Researcher: A methionine beside a proline marks this site on a DUF7793 domain-containing protein from Arthrobacter.

The target sequence, possibly one domain of the protein, is: MQRLVAADGRATLTLLAPNLQRLEWVARVSINPGDAQSVLAASRVLSKGEPYAILVIMTSIVDLPPDARAVFNAEPLVVAAALLGRGPMDEVLAAGACRAVHPTRFFLSESSAREWLELSLAARSP

The 71-residue minibinder starts as: MESEEEAAERRRRERAREELREVIERAVREARESGQSPEYIERLKRQIKRLAEDYGFEFGEELFELLLSLN

The predicted pose of the binder on its target:
């Protein structure tokens, strides 16, 4: 399974299917705008510049300041982002994605998140 | 007089505000019930304030009171 490391080793992107990626972070990360830019650059490499859906594991994120969030929220290649968390802090962090140019939803279950991402990819048929 | 397009946008903003409020209320309630550390509480307050600023809509008195209840 193809993988890229980004954000100075703090993030890992995994290709789960041709148009579906998984993003994981090291424990207790605070994400700066450069980290966000590095992650998006890696995602574009994995997608070969094509639109993609992404499952984001949020459980390790302790901070996502507005300037970093703005970088993620502006990515036009993302078809849909599923934000997988475990508690109220994660849900609050995820709510800031309401300003994203792409559909974004918070989930407590990976299976539900993946199902939604697959439906979102299917709805993008040309 | 408000157009149908303006009314639809207003309803979308109202729904978004209500959804945000519900997320914040759940987060506050769970943090109080689980006995989170003062550091966790301060992080939660900061993120809630950022959400309100990022959304660009007016804070209601209820949201402000929820933030104060974390003290």
């Amino acid at each position: 399974m193809q993988r890229l490391v980004a954000a100075d080793g703090r993030a890992t992107l995994t290709l789960l299917a041709p148009n579906l990626q998984r993003l994981e972070w090291v424990a207790r990360v605070s994400i700066n705008p450069g980290d966000a830019q590095s992650v998006l650059a890696a995602s574009r490499v994995l997608s070969k510049g094509e639109p993609y859906a992404i499952l984001v594991i949020m459980t390790s994120i302790v901070d996502l300041p507005p300037d970093a969030r703005a970088v993620f929220n502006a990515e036009p290649l993302v078809v849909a982002a599923a934000l997988l968390g475990r508690g109220p802090m994660d849900e609050v962090l995820a709510a800031g994605a309401c300003r994203a140019v792409h559909p974004t939803r918070f989930f407590l279950s990976e299976s539900s998140a993946r199902e939604w991402l697959e439906l979102s990819l299917a709805a993008r048929s040309p | 007089m408000e157009s149908e397009e303006e009314a639809a946008e207003r309803r979308r903003r109202e729904r978004a505000r209500e959804e945000l409020r519900e997320v914040i209320e759940r987060a506050v309630r769970e943090a109080r019930e689980s006995g989170q550390s003062p550091e966790y509480i301060e992080r939660l307050k900061r993120q809630i304030k950022r959400l309100a600023e990022d959304y660009g809509f007016e804070f209601g008195e209820e949201l402000f009171e929820l933030l104060l209840s974390l003290n």

How do they meet?

Modeller: Every structure and every effect on binding here is computed rather than measured. That methionine, target M89, lies against Y40, R43 and L44 of the binder's second helix. The first helix covers target P88, E91, V92 and A95. Binder R26 and R50 form salt bridges with target E91 and D63 respectively, and binder Y55 reaches target C98 and R99.

Researcher: What do the binder mutations E30→K and D54→E do?

Modeller: Predicted binding is about the same, so neither is kept. K30 still touches target P88 and adds a salt bridge to target E91. E54 retains a backbone hydrogen bond to target R99 and pairs with target R69. Exposed salt bridges often gain little over contact with water, which may apply here.

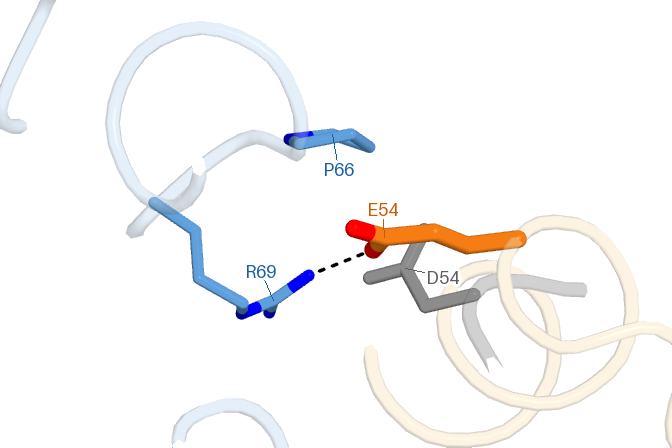
Binder D54→E is shown with the old side chain gray, the new one orange, and target P66 and R69 blue. In every panel, a dashed line is a polar contact in that particular model; the text counts only contacts that most of the models share.

Researcher: And Q36→Y with R43→Q?

Modeller: The pair is predicted to bind better and becomes the working design. In the binder's loop, Y36 rests on target P88, where glutamine had no stable contact, and binder Y40 now reaches that proline too. Q43 stays against target M89 and hydrogen-bonds to the backbone of target V62. This step cannot divide the credit.

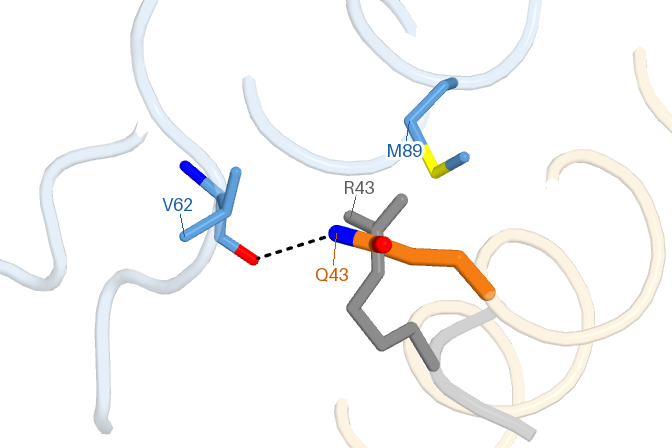
Binder R43→Q is shown beside target V62 and M89.

Researcher: What about A16→E, in the first helix?

Modeller: It is expected to enhance affinity, and is carried forward. Alanine made no lasting contact, whereas glutamate lies along target R99 and forms a salt bridge with it. Added reach and complementary charge probably explain the gain. Binder V23 also picks up target A95, and binder D54 pairs with target R69.

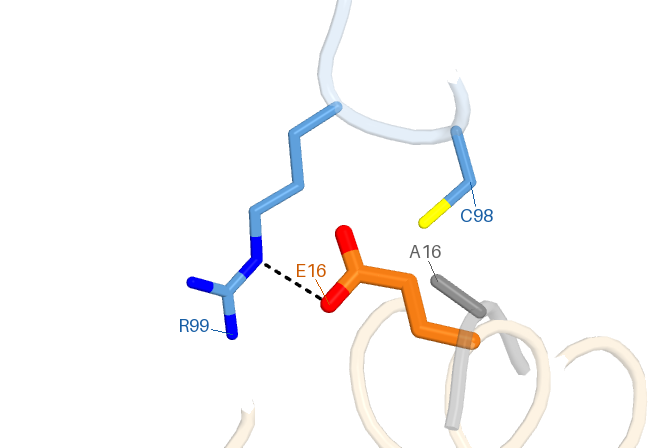
Binder A16→E appears with target C98 and R99.

Researcher: How do A27→E and E30→M fare?

Modeller: They come out far behind the working design in the prediction. Binder A27 sat against target P88; glutamate also presses on target V92 and E91, probably repelling the latter. M30 loses its position's contact with the proline, although binder A31 gains one. Binder E16 and L51 lose packing as well.

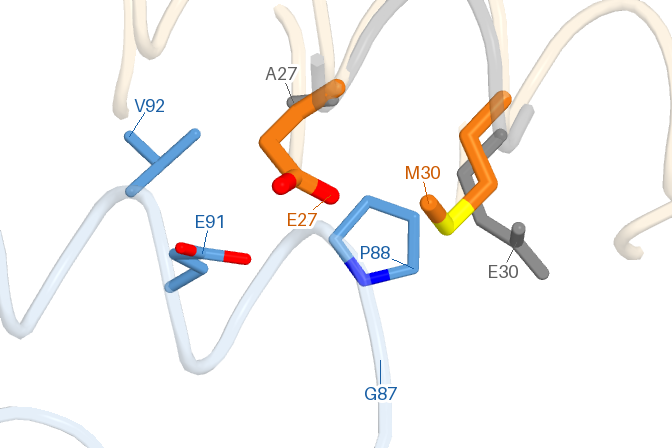
Binder A27→E and E30→M are shown near target P88, E91 and V92.

Researcher: What happens with Y55→D, in the second helix?

Modeller: This variant is expected to be a weaker binder. Tyrosine covered target G96, C98 and R99 and hydrogen-bonded to the glycine's backbone. Aspartate only grazes the arginine, and binder E16 stops packing there. An opposite charge seems a poor substitute for the ring's broad surface.

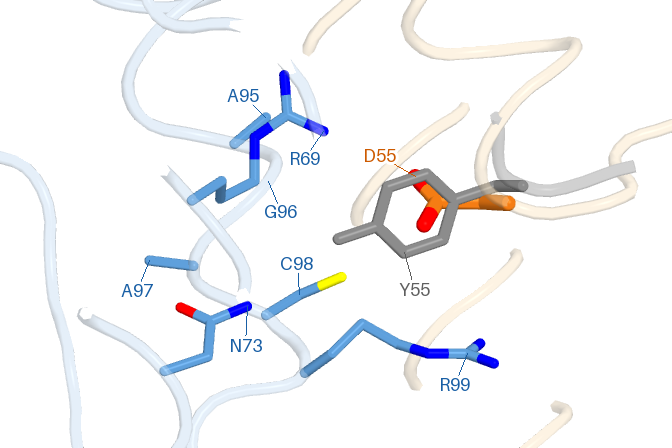
Binder Y55→D is drawn with target G96, C98 and R99.

Researcher: And L20→E, Q43→N and L44→N together?

Modeller: Predicted binding is far worse, and no reliable arrangement of the complex emerges. Previously, binder L20 touched target A95, binder Q43 touched target M89, and binder L44 spanned target P88, M89 and V92. Polar replacements for two leucines plausibly spoil this hydrophobic interface, though no single mutation can be blamed.

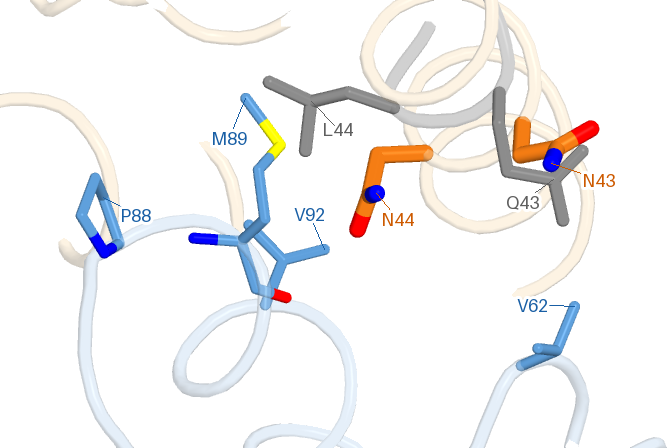
Binder L44→N and Q43→N appear with target V62, P88, M89 and V92.

Researcher: What does E30→K do alone?

Modeller: It comes out about level in the prediction, so E30 stays. Either side chain leans on target P88, and this time lysine forms no salt bridge. The sign of the charge here appears to matter little.

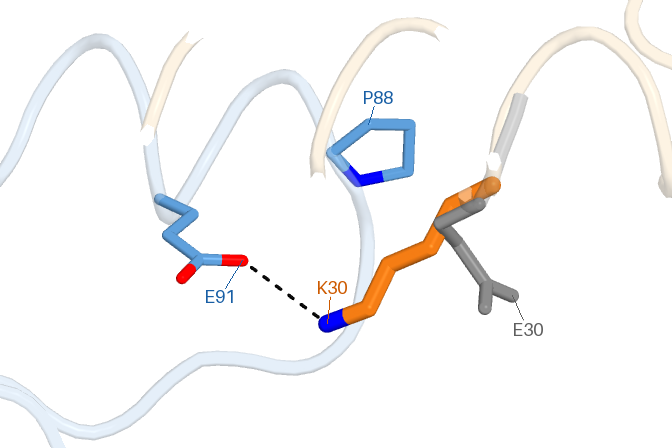
Binder E30→K is shown beside target P88 and E91.

Researcher: How about Q43→N, Q47→R and D54→N?

Modeller: This step is expected to reduce affinity greatly, and the binder cannot be placed with confidence. Besides binder Q43's contact with target M89, it puts at risk binder Q47's hydrogen bond to target D63 and packing against target M89 and L93, and binder D54's contacts with target P66 and R69. Arginine may fit poorly at 47, but the cause is unresolved.

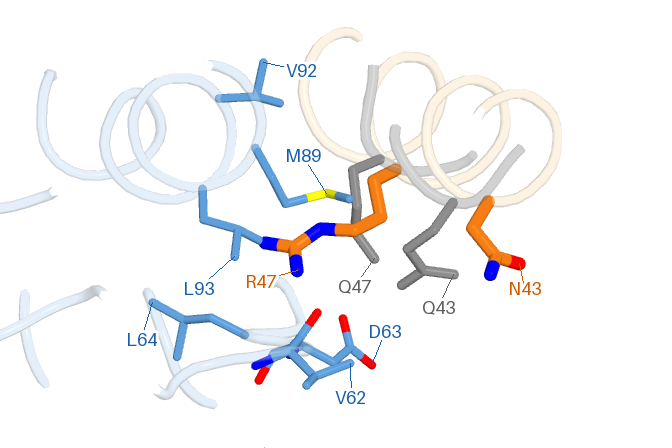
Binder Q47→R and Q43→N are laid onto the earlier design's pose, near target V62, D63, M89 and L93.

Researcher: What about Y36→I, in the loop?

Modeller: It is predicted to bind far worse. Tyrosine lay on target P88, while isoleucine holds no consistent contact. Aromatic faces stack well on proline rings, so this single mutation suggests that hydrophobicity alone is insufficient here.

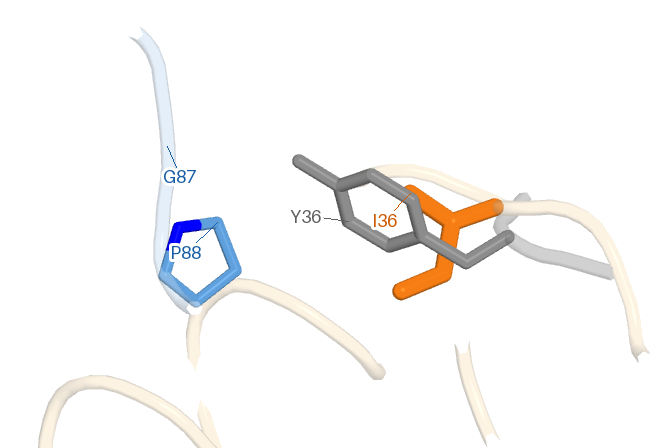
Binder Y36→I is drawn with target G87 and P88.

Researcher: And A27→V?

Modeller: Expected affinity is essentially unchanged, and alanine stays. Valine keeps target P88 and adds target E91 and V92. However, binder V23 loses target E91 and A95, and binder Q47 loses target L93, while binder L20 gains target C98. The extra bulk seems merely to redistribute the packing.

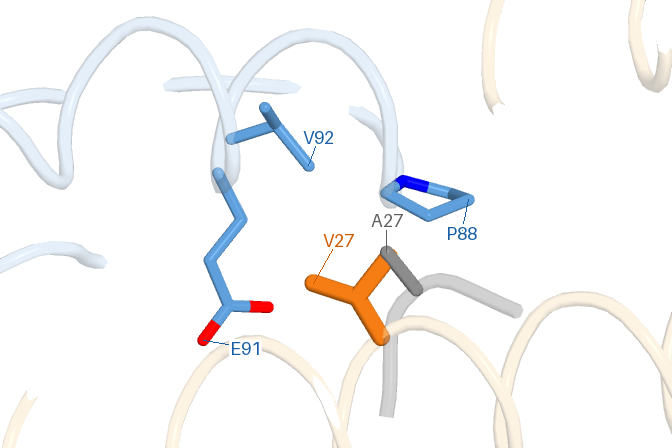
Binder A27→V appears beside target P88, E91 and V92.

Researcher: What does Y36→F do?

Modeller: It is predicted to bind about equally well, so the working design keeps tyrosine. Phenylalanine preserves the contact with target P88. Taken with the isoleucine result, this suggests that the ring matters and the hydroxyl is dispensable.

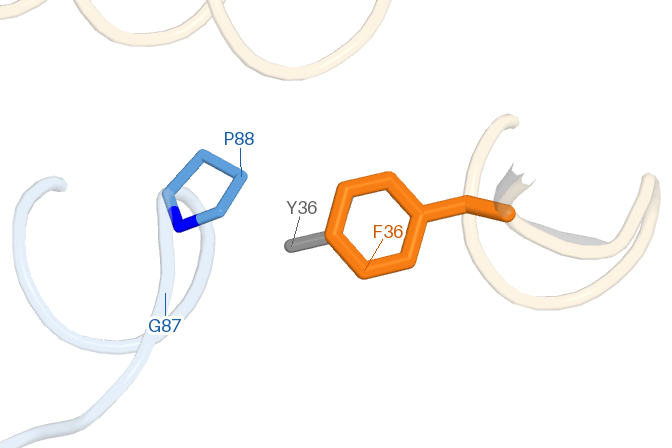
Binder Y36→F is shown with target G87 and P88.

Researcher: How do R26→K, E30→I and Q43→V fare?

Modeller: The result is expected to be a much weaker binder. Yet K26 keeps the salt bridge to target E91 and packs against it, I30 still meets target P88, and V43 still meets target M89. Binder L44 slips off the proline, but the contacts do not really explain so large a drop.

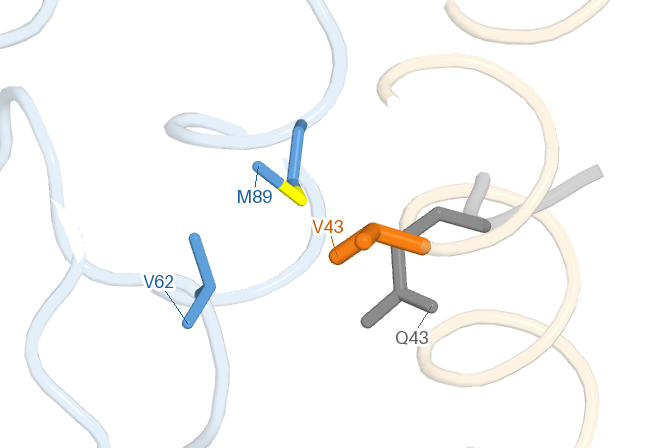
Binder Q43→V is drawn beside target V62 and M89.

Researcher: And E16→F, A27→G and A31→E, all in the first helix?

Modeller: They fall far behind in the prediction, with no trustworthy bound structure. F16 cannot form glutamate's salt bridge to target R99, G27 lacks the methyl that touched target P88, and E31 puts a charge where alanine skimmed that proline. Glycine may also loosen the helix. Any of these could contribute.

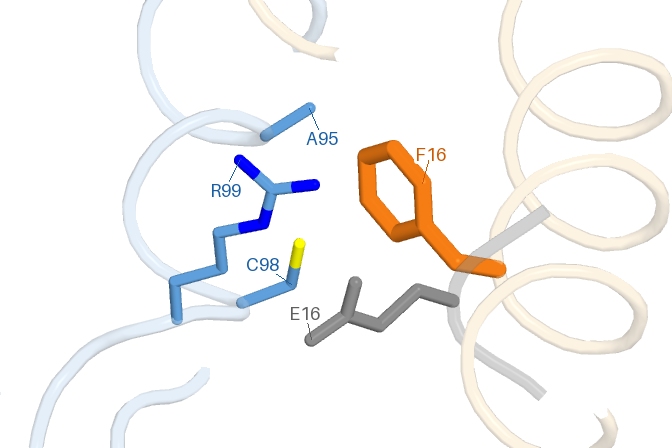
Binder E16→F is laid onto the earlier design's pose, with target A95, C98 and R99.

Researcher: What about R12→Y with L44→I?

Modeller: Together they are expected to reduce affinity. In the first helix, Y12 loses arginine's faint contact with target R99. I44 keeps target P88 and M89 but misses target V92, perhaps because it branches closer to the backbone. New contacts, a salt bridge from binder E39 to target R28 and packing of binder Q43 on target V62, apparently do not compensate.

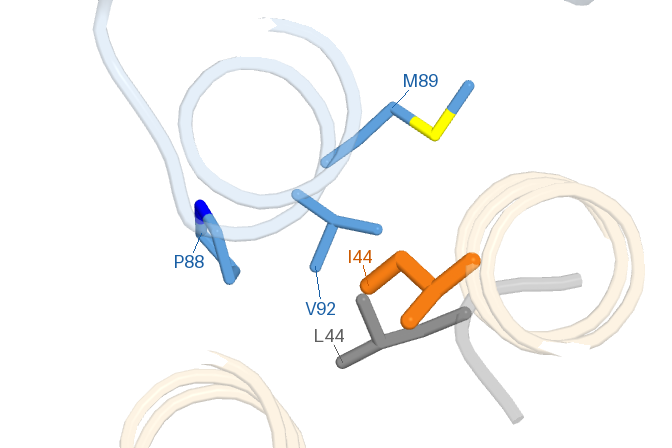
Binder L44→I appears with target P88, M89 and V92.

Researcher: What happens with V23→F and E30→Y?

Modeller: The variant is predicted to bind much worse, and its placement is uncertain. Binder V23 fitted against target E91, V92 and A95, and binder E30 against target P88. A ring at 23 might push the helices apart, though the tyrosine could share the blame.

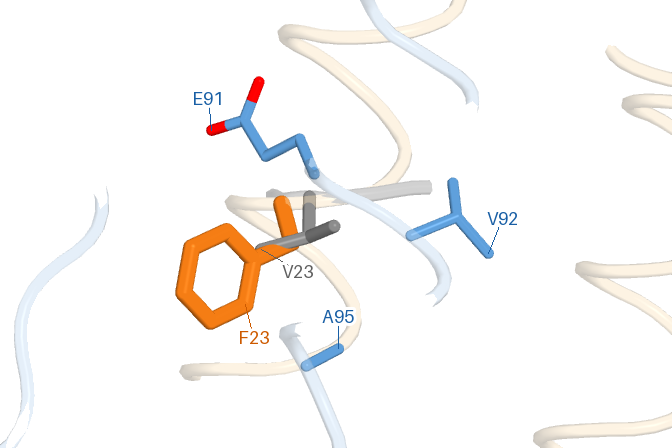
Binder V23→F is shown near target E91, V92 and A95.

Researcher: And R12→Y, A31→V and L51→M?

Modeller: This step comes out behind in the prediction. Y12 trades a marginal contact with target R99 for a hydrogen bond to the backbone of target C98, V31 settles more fully on target P88, and M51, in the second helix, touches target V92 as well as A95. But binder R13 approaches the like charge of target R99, and binder L44 loses the proline, which may outweigh those additions.

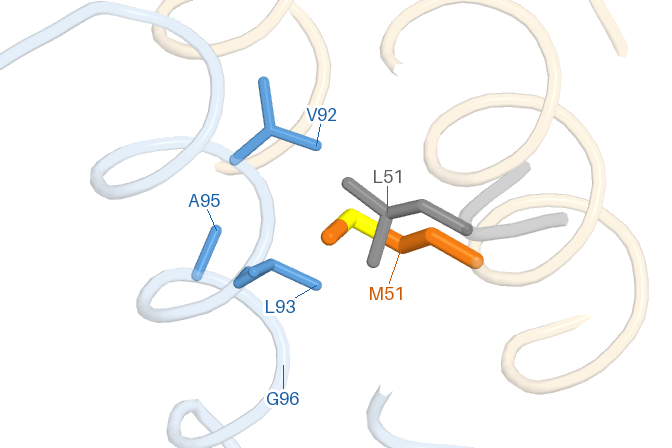
Binder L51→M is drawn with target V92, L93, A95 and G96.

Researcher: What does D54→T do?

Modeller: It is expected to make a stronger binder, and joins the working design. Threonine stays against target P66 while giving up the salt bridge to target R69. A neutral, methyl-bearing side chain may be easier to bury beside proline than aspartate or glutamate, although the contacts alone do not explain the gain.

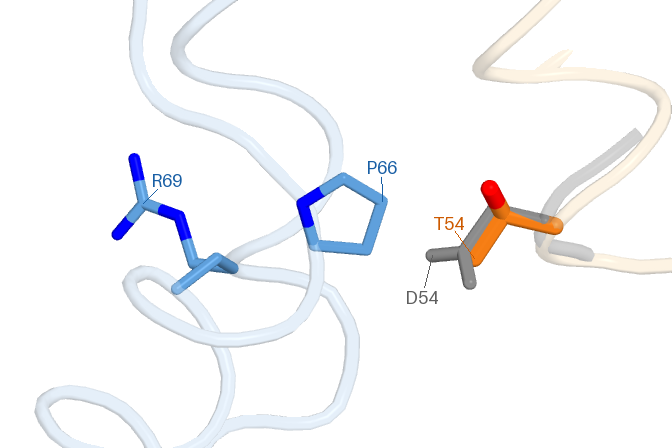
Binder D54→T appears beside target P66 and R69.

Researcher: How about Q43→R with Y55→P?

Modeller: Predicted binding gets worse. R43 touches target M89 as glutamine did. P55 has a backbone hydrogen bond to target R99 but abandons tyrosine's coverage of target G96, C98 and R99, and may distort its helix. Binder F57 reaches the target arginine, yet binder E16 and T54 lose packing, and binder E30 nears the like charge of target E91.

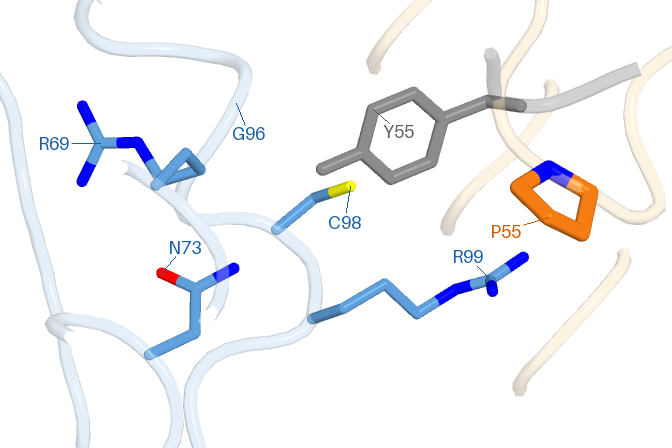
Binder Y55→P is shown with target G96, C98 and R99.

Researcher: And E19→F, Y55→F and L67→I?

Modeller: They come out ahead in the prediction, and all are kept. In the first helix, F19 lies on target A95 and C98, where glutamate only brushed the cysteine. F55 covers target G96, C98 and R99 without tyrosine's hydrogen bond. Binder position 67, in the third helix, has no persistent target contact either way. Binder E16 and V23 lose some packing. The new hydrophobic contact at 19 is a plausible source of the gain, but is not isolated.

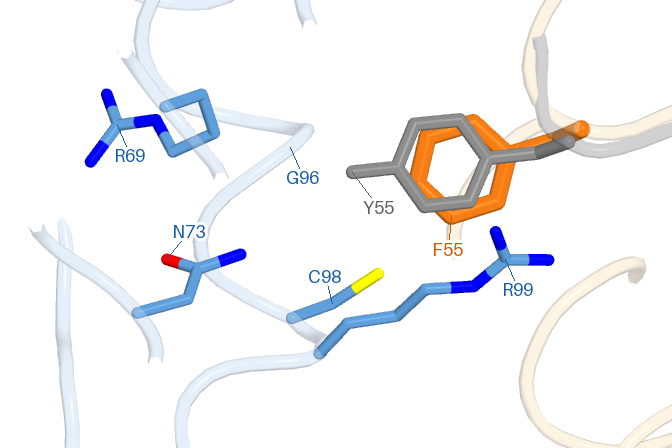
Binder Y55→F is drawn beside target G96, C98 and R99.

Researcher: Which design is best overall?

Modeller: The one carrying A16→E, E19→F, Q36→Y, R43→Q, D54→T, Y55→F and L67→I. It is predicted to bind far better than the start, with a confidently modelled interface.

Its sequence is: MESEEEAAERRRREREREFLREVIERAVREARESGYSPEYIEQLKRQIKRLAETFGFEFGEELFELILSLN

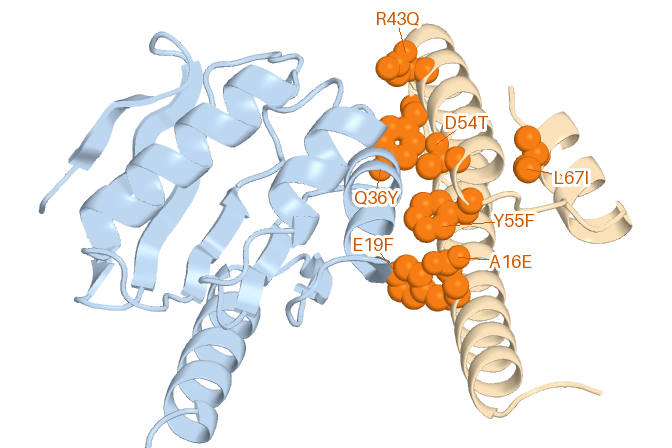
The whole final complex shows the target in pale blue and the binder in pale orange, with side chains that differ from the start as orange spheres.

Researcher: So what does this target want from a binder?

Modeller: The predictions favor a hydrophobic center with aromatic rings at both ends. At one end, target P88 wants tyrosine or phenylalanine at binder position 36. At the other, target G96, C98 and R99 suit a ring at binder 55, with glutamate at binder 16 pairing with the arginine and, less certainly, phenylalanine at binder 19 covering target A95 and C98.

Between them, binder Y40, L44, I48 and L51 cover target P88, M89, V92 and A95, with compact side chains alongside: valine at binder 23, and alanine or valine at 27. The best design also keeps binder R26 against target E91, and binder Q47 and R50 against target D63. At binder 54, beside target P66, threonine is favored over aspartate even at the cost of a salt bridge.

The predictions argue most directly against removing the aromatic rings at binder 36 and 55. Combined mutations also caution against polar replacements at 20 and 44, a large ring at 23, and an acid at 27 next to target E91. Extra contacts alone do not assure better predicted binding.